# Reviewing a minibinder against a protein-tyrosine-phosphatase

The binder covered a patch of loops and adjoining helix on a protein-tyrosine-phosphatase, where aromatic side chains and prolines lay among charged residues.

Target sequence: MYSVMFVCHGNICRSPMAEFIFRDAVKKAGRTGEFFVASSAVSDEEIFGGVGNPVYPPARAVLKAHGISCEGKRAALLRFSDAEKYDLFACMDESNLRSAKRILGAAGAEKCKKLLSFAGGGDVSDPWYTRDFERAYEDICRGIEGLLKTL

Starting binder, 90 residues: VTAEELLEPNVTPEEEEFQLAFFRLALRLTAGEPDASDVERLRAAFDDDDVIYYVGIVYKKAKRHRDRGDERYERLAALAQLVYAWVRSQ

Predicted starting complex, target first:
């Protein structure tokens, strides 16, 4: 079983989108039993009173428009102890990559890559600021398609 | 405190209308001290994920106004804490 952790800043937009797009893609390919998938944040800013926020409503809406449910997902913080539990930390942008490497330590840092390194390079832009959730969806799909070809 | 003061910046008109509906209800429920039945009133009007997300906005703004002694922000923060207590009890 190959374990993938998707990582972004707050774990309410890009990385939960990636988690559920990946889960949907492996299901459609008949490969569900081959993978374990999760997502987490490099910052605790979306966790209040010990309760992680759900997926950001516009991001949830884009997933729903593509037939993908993210029901029950709550923002979760990336932990040092995750380094030994996962095979890949797929980060959305350069800032996420740097932060994930710092959190995970040397062994975990070896497992960190940008998602779009599997699709020609670049960053998944933060739709929190761009307001373009469909573009984020499309970029994440490209990265996940490229990633799955290597697995 | 008004619903407009609670709005997130840079949202679409549709997102703004949704937020105003939520914040207007939250303000009605905090005209006095809120209790657990007010969480149920929020849950009757909005999906659980929306309740959790939008009380987070209220909680952040109330935290910023904590040192001013504003009773309306204190009651809004109390409502958010009731929502979080409900979530933790699940």
């Amino acid at each position: 079983m190959y374990s993938v952790m998707f990582v972004c800043h707050g774990n309410i937009c890009r990385s939960p989108m990636a988690e559920f797009i990946f889960r949907d893609a492996v299901k459609k390919a008949g490969r569900t039993g081959e993978f374990f998938v999760a997502s987490s944040a490099v910052s605790d800013e979306e966790i209040f009173g010990g309760v992680g926020n759900p997926v950001y409503p516009p991001a949830r809406a884009v997933l729903k428009a593509h037939g993908i449910s993210c029901e029950g997902k709550r923002a979760a913080l990336l932990r040092f102890s995750d380094a030994e539990k996962y095979d890949l930390f797929a980060c959305m942008d350069e800032s996420n990559l740097r932060s994930a490497k710092r959190i995970l330590g040397a062994a975990g840092a070896e497992k960190c890559k940008k998602l779009l390194s599997f699709a020609g390079g670049g960053d998944v832009s933060d739709p929190w600021y761009t307001r373009d959730f469909e573009r984020a969806y499309e970029d994440i799909c490209r990265g996940i398609e490229g990633l799955l070809k290597t697995l | 405190v008004t619903a407009e003061e609670l709005l997130e910046p840079n949202v679409t008109p549709e997102e703004e209308e949704f937020q105003l509906a939520f914040f207007r209800l939250a303000l009605r429920l905090t005209a006095g001290e809120p209790d657990a039945s007010d969480v149920e009133r929020l849950r009757a009007a909005f999906d659980d994920d929306d309740v959790i997300y939008y009380v987070g906005i209220v909680y952040k703004k109330a935290k910023r106004h904590r040192d001013r002694g504003d009773e309306r922000y204190e009651r809004l923060a109390a409502l958010a804490q009731l929502v979080y207590a409900w979530v933790r009890s699940q």

Binder helix 3 lay across target Phe48 and the stretch from Asn53 to Arg60. Helix 4 met the target loop carrying Phe48, Gly49 and Val51, while the binder's N-terminal region reached target Arg131.

All structures and outcomes here were computed from models of the interface, not measured. Each step made one mutation in the best design so far.

## Step 1: p.Glu33Pro

Binder Glu33 sat in a loop without steady target contact. Proline probably made no difference to binding and was not kept. It made no steady contact either, and the loss of the salt bridge between binder Asp49 and target Arg60 appeared tolerable.

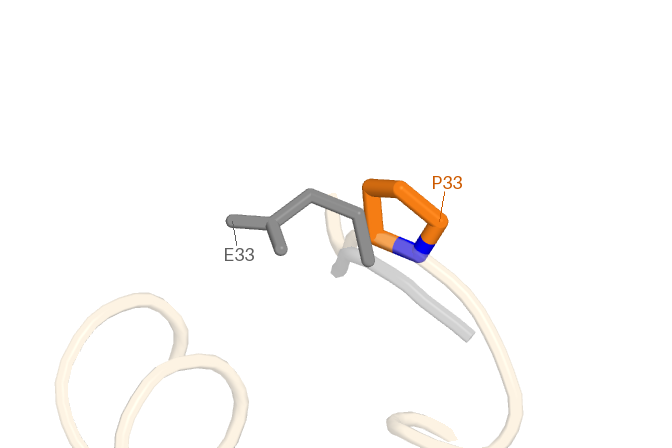
The p.Glu33Pro site, old side chain gray and new orange, with no target residue (otherwise blue) close enough to draw. Here and below, any dashes link polar atoms that lie close in one sampled model; the description keeps to bonds found in a majority of the models.

## Step 2: p.Tyr53Asn

Binder Tyr53, on helix 3, rested against target Asn53, Pro54, Tyr56 and Pro57. With asparagine, predicted target engagement was greatly reduced, so tyrosine stayed. The model could not place this variant reliably, but losing a broad aromatic surface was a plausible cause.

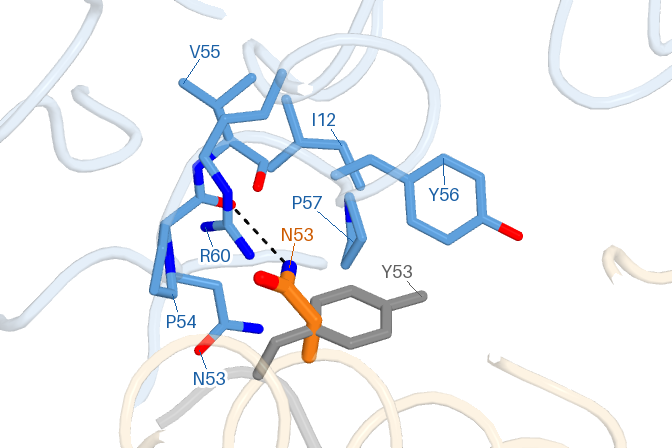
The p.Tyr53Asn site, with target residues including Asn53, Pro54, Tyr56 and Pro57.

## Step 3: p.Gly56Ser

Binder Gly56, on helix 3, only grazed target Phe48. The model estimated that serine greatly boosted binding, and it was carried forward. Ser56 packed against target Phe48 and hydrogen-bonded to target Asn53, while binder Lys60 gained a salt bridge to target Glu46. The small hydroxyl side chain likely filled a gap and satisfied a polar partner.

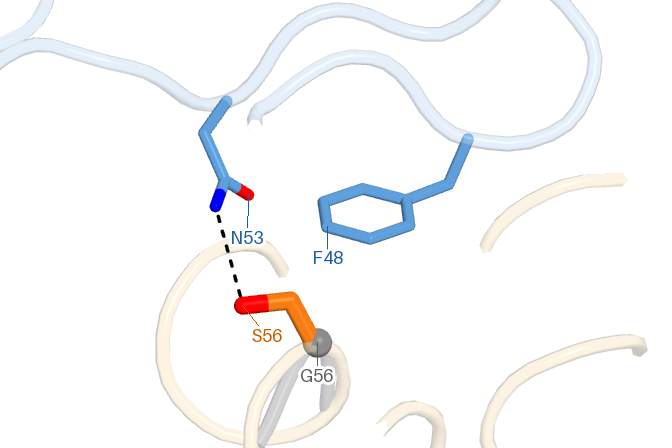
The p.Gly56Ser site, with target Phe48 and Asn53.

## Step 4: p.Ile52Arg

Binder Ile52, on helix 3, lay against target Pro54. Arginine was predicted to be far worse and was dropped. It still reached Pro54, but binder Tyr53 lost that contact, and binder Tyr84 and Val87 left target Val51. The long, charged side chain may have unsettled the surrounding nonpolar packing.

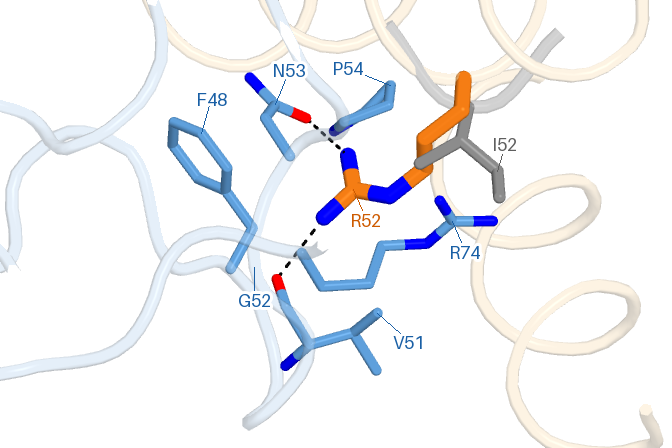
The p.Ile52Arg site, with target residues including Val51, Pro54 and Arg74.

## Step 5: p.Asp38Ser

Binder Asp38, on helix 2, had no stable contact with the target. With serine, the modelled interaction was reinforced, and the mutation was kept. Ser38 had no stable contact either, so the contacts did not explain the gain.

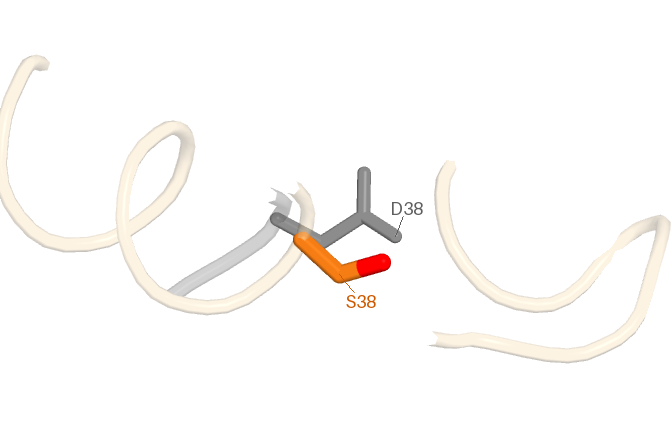
The p.Asp38Ser site, with no target residue close enough to draw.

## Step 6: p.Tyr54Leu

Binder Tyr54, on helix 3, leaned on target Pro57. Introducing leucine decreased predicted affinity, so tyrosine remained. Leu54 held no steady contact, although binder Glu15 picked up target Pro58. Leucine probably lacked the reach and flat face that suit tyrosine to a proline ring.

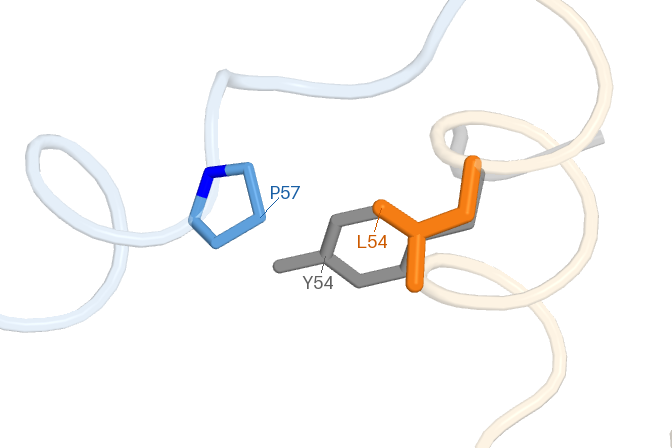
The p.Tyr54Leu site, with target Pro57.

## Step 7: p.Asn10Phe

Binder Asn10, in a loop, made a backbone hydrogen bond to target Arg131. Phenylalanine probably left binding much the same and was not adopted. The bond survived, Phe10 met target Tyr129, and binder Glu15 met target Pro58. Extra packing here apparently added little.

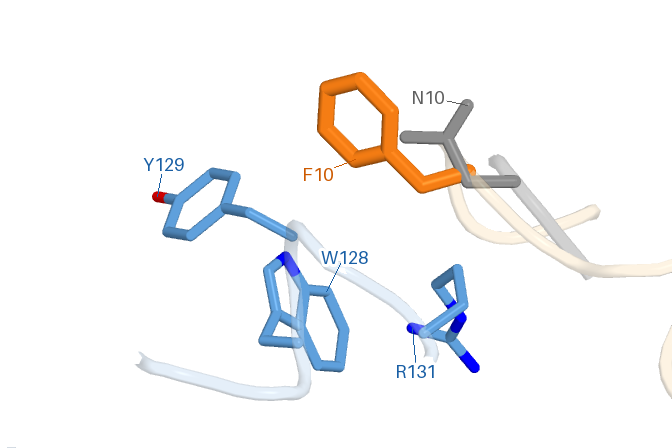
The p.Asn10Phe site, with target Trp128, Tyr129 and Arg131.

## Step 8: p.Ser56Ala

Binder Ser56 touched target Phe48 and hydrogen-bonded to target Asn53. Alanine reduced predicted engagement and was discarded. It kept the Phe48 contact, but both the hydrogen bond and binder Lys60's salt bridge to target Glu46 disappeared, suggesting that serine's hydroxyl mattered.

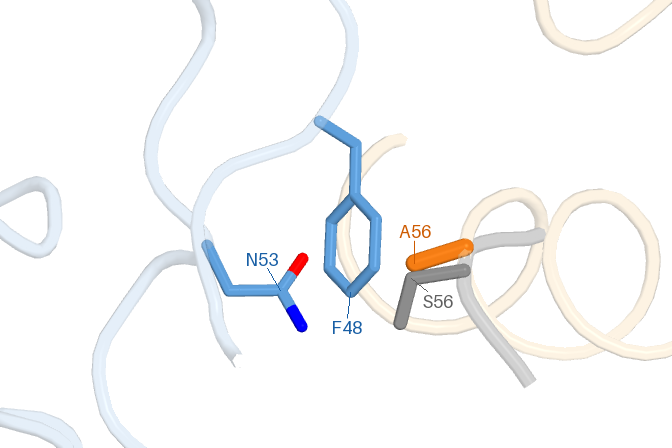
The p.Ser56Ala site, with target Phe48 and Asn53.

## Step 9: p.Ile57Val

Binder Ile57 sat on helix 3 without consistently touching the target. Valine was estimated to boost binding and joined Ser38 and Ser56 in the design. The shorter side chain made no steady contact either, leaving the improvement unexplained.

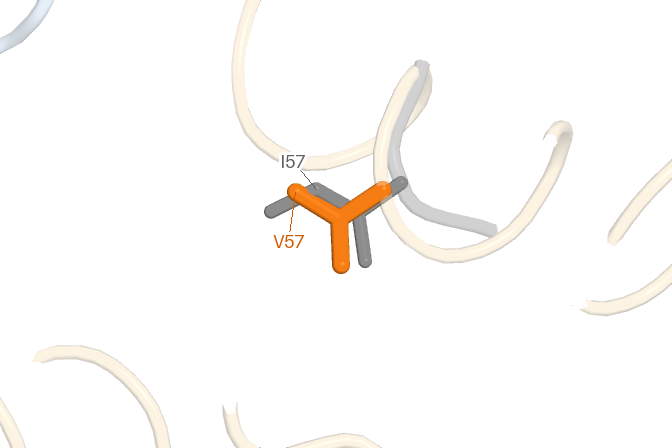
The p.Ile57Val site, with no target residue close enough to draw.

## Step 10: p.Tyr53Asn

In the updated binder, Tyr53 covered target Pro54, Tyr56 and Pro57. Asparagine was again predicted to be far worse and was rejected. It touched both prolines and hydrogen-bonded to the target's Pro54 backbone and Arg60, while binder Glu8 bonded to target Tyr56. However, position 53 no longer packed against that tyrosine, binder Asp49 lost its bridge to Arg60, and binder Tyr84 left target Val51. New hydrogen bonds apparently could not replace aromatic packing.

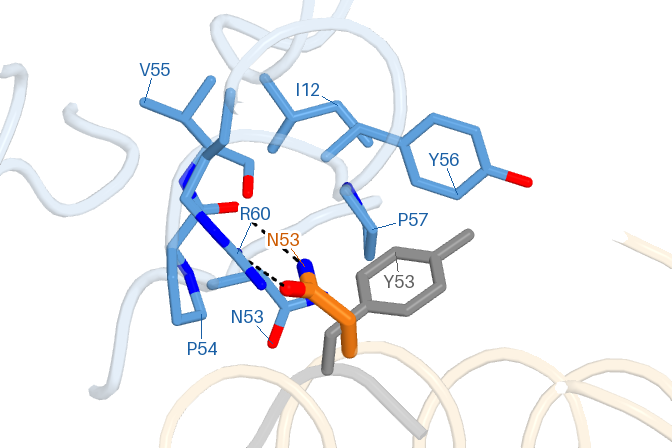
The p.Tyr53Asn site, with target residues including Pro54, Tyr56, Pro57 and Arg60.

## Step 11: p.Ser56Val

Binder Ser56 offered its hydroxyl to target Asn53, beside target Phe48. Valine severely undermined the modelled interaction and was dropped. It touched both residues without the hydrogen bond, and binder Tyr84 lost target Val51. A branched, nonpolar side chain likely crowded the site.

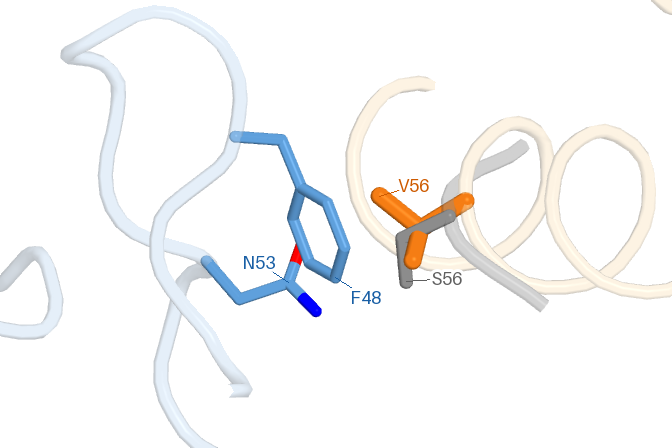
The p.Ser56Val site, with target Phe48 and Asn53.

## Step 12: p.Val11Pro

Binder Val11, in a loop, brushed target Arg131. Introducing proline left predicted affinity about unchanged, and valine stayed. Pro11 made no steady contact, and binder Asn10 and Glu15 both lost their bonds to Arg131, which suggested that those links contributed little.

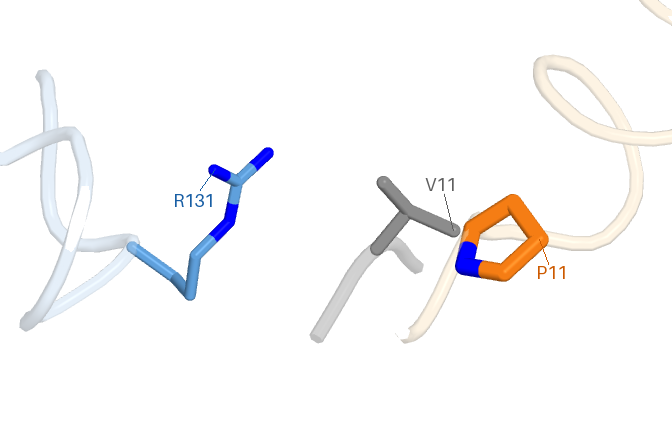
The p.Val11Pro site, with target Arg131.

## Step 13: p.Tyr59Ser

Binder Tyr59, on helix 3, packed against target Phe48. Serine probably impaired binding and was not kept. It made no lasting contact, presumably being too short to help cover the phenyl ring.

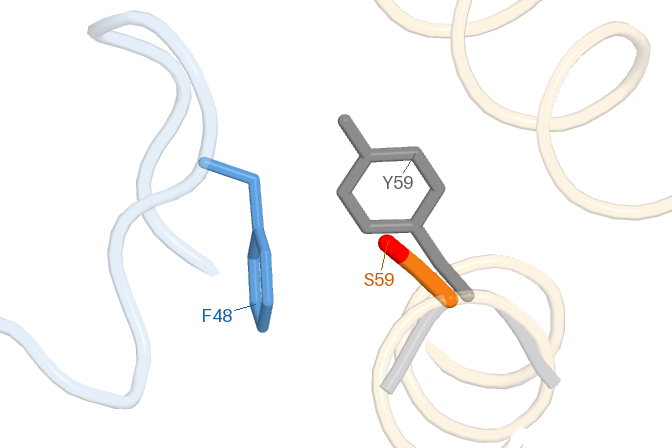
The p.Tyr59Ser site, with target Phe48.

## Step 14: p.Glu8Tyr

Binder Glu8, in a loop, skimmed target Tyr56 and Trp128. Predicted engagement fell with tyrosine, so glutamate remained. Tyr8 settled against Trp128, binder Glu15 hydrogen-bonded to target Tyr56, and binder Tyr53 reached target Asn53. These added contacts did not account for the decline.

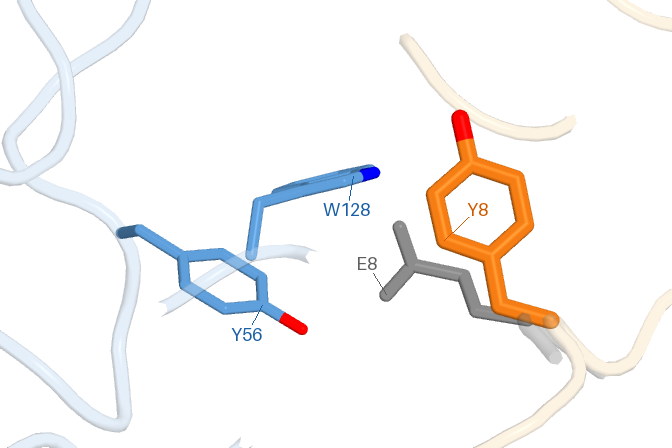
The p.Glu8Tyr site, with target Tyr56 and Trp128.

## Step 15: p.Tyr84Gln

Binder Tyr84, on helix 4, spanned target Phe48 and Val51. Glutamine was computed to be far worse and was rejected. It scarcely reached Phe48, binder Tyr59 lost that residue, and binder Arg88 lost its hydrogen bond to the target's Gly49 backbone. New contacts from binder Glu8 to target Tyr56 and binder Tyr53 to target Asn53 did not compensate. The ring had likely held the target loop against both helices.

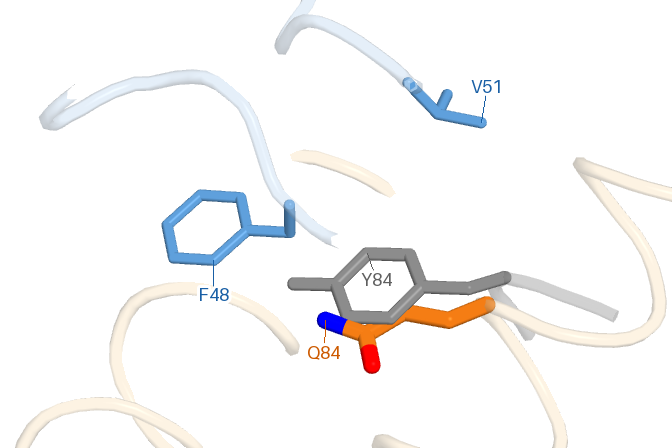
The p.Tyr84Gln site, with target Phe48 and Val51.

## Step 16: p.Ser56Thr

Binder Ser56 lay against target Phe48 while bonding to target Asn53. Threonine weakened the modelled interaction and was set aside. It touched both but, despite its hydroxyl, missed the hydrogen bond, perhaps because its extra methyl altered the fit. Binder Asn10 and Glu15 also lost their bonds to target Arg131, as did binder Asp49 to target Arg60, while binder Tyr53 gained contact with target Asn53.

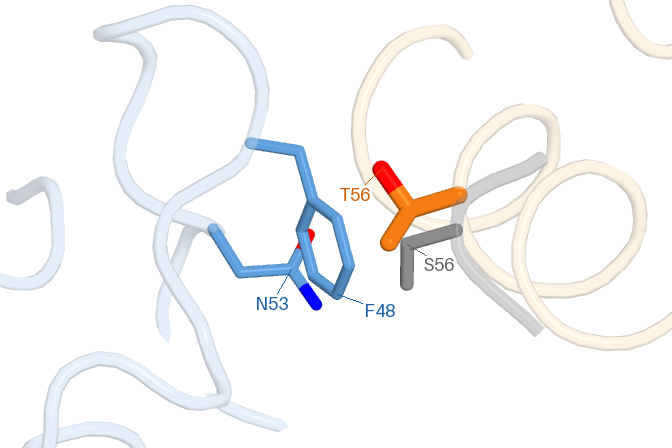
The p.Ser56Thr site, with target Phe48 and Asn53.

## Step 17: p.Ser56Tyr

Binder Ser56 still contacted target Phe48 and Asn53. Introducing tyrosine sharply decreased predicted affinity, so serine stayed. The new residue packed against target Glu46 and Asn53 and hydrogen-bonded to Glu46, but gave up serine's Phe48 contact and Asn53 bond. Binder Lys60 lost its bridge to Glu46, and binder Tyr84 left target Val51. The ring was probably too bulky.

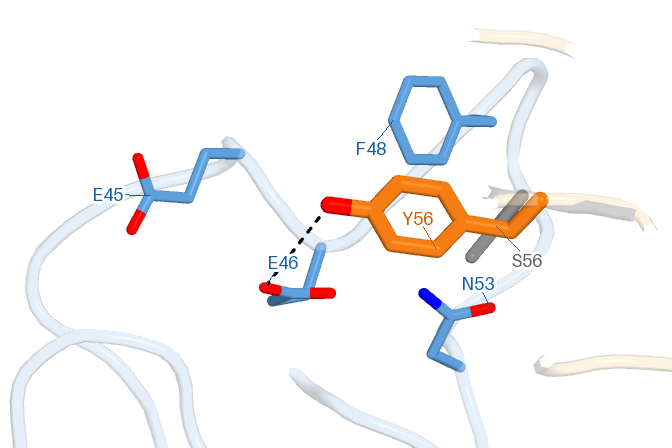
The p.Ser56Tyr site, with target Glu45, Glu46, Phe48 and Asn53.

## The resulting design: p.Asp38Ser + p.Gly56Ser + p.Ile57Val

The best design overall ranked far above the start, with a confidently predicted interface.

Final sequence: VTAEELLEPNVTPEEEEFQLAFFRLALRLTAGEPDASSVERLRAAFDDDDVIYYVSVVYKKAKRHRDRGDERYERLAALAQLVYAWVRSQ

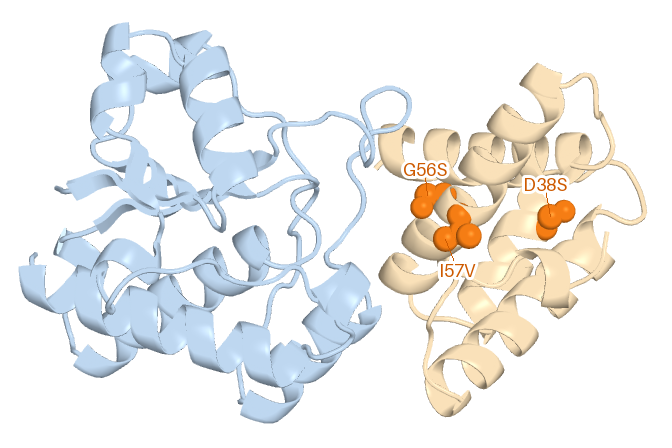
The whole final complex, target pale blue and binder pale orange, with the side chains changed by p.Asp38Ser + p.Gly56Ser + p.Ile57Val as orange spheres.

## What this target wants from a binder

The predictions favored aromatic packing from helices 3 and 4. Binder Tyr53 and Tyr54 covered the target's Pro54 to Pro57 stretch, while binder Tyr59 and Tyr84 met target Phe48, with Tyr84 also reaching target Val51. Every nonaromatic replacement tried at these positions fared worse, especially at 53 and 84. Binder position 52 favored nonpolar isoleucine over arginine.

At binder position 56, the predictions favored a small, unbranched side chain able to hydrogen-bond to target Asn53. Serine beat glycine, alanine, threonine, valine and tyrosine, and came with a salt bridge from binder Lys60 to target Glu46. Binder Ser38 and Val57 helped for reasons the contacts did not reveal, whereas links to target Arg131 seemed dispensable.

The models argued against crowding position 56, trading aromatic rings for smaller polar groups, or assuming that added contacts meant a better design.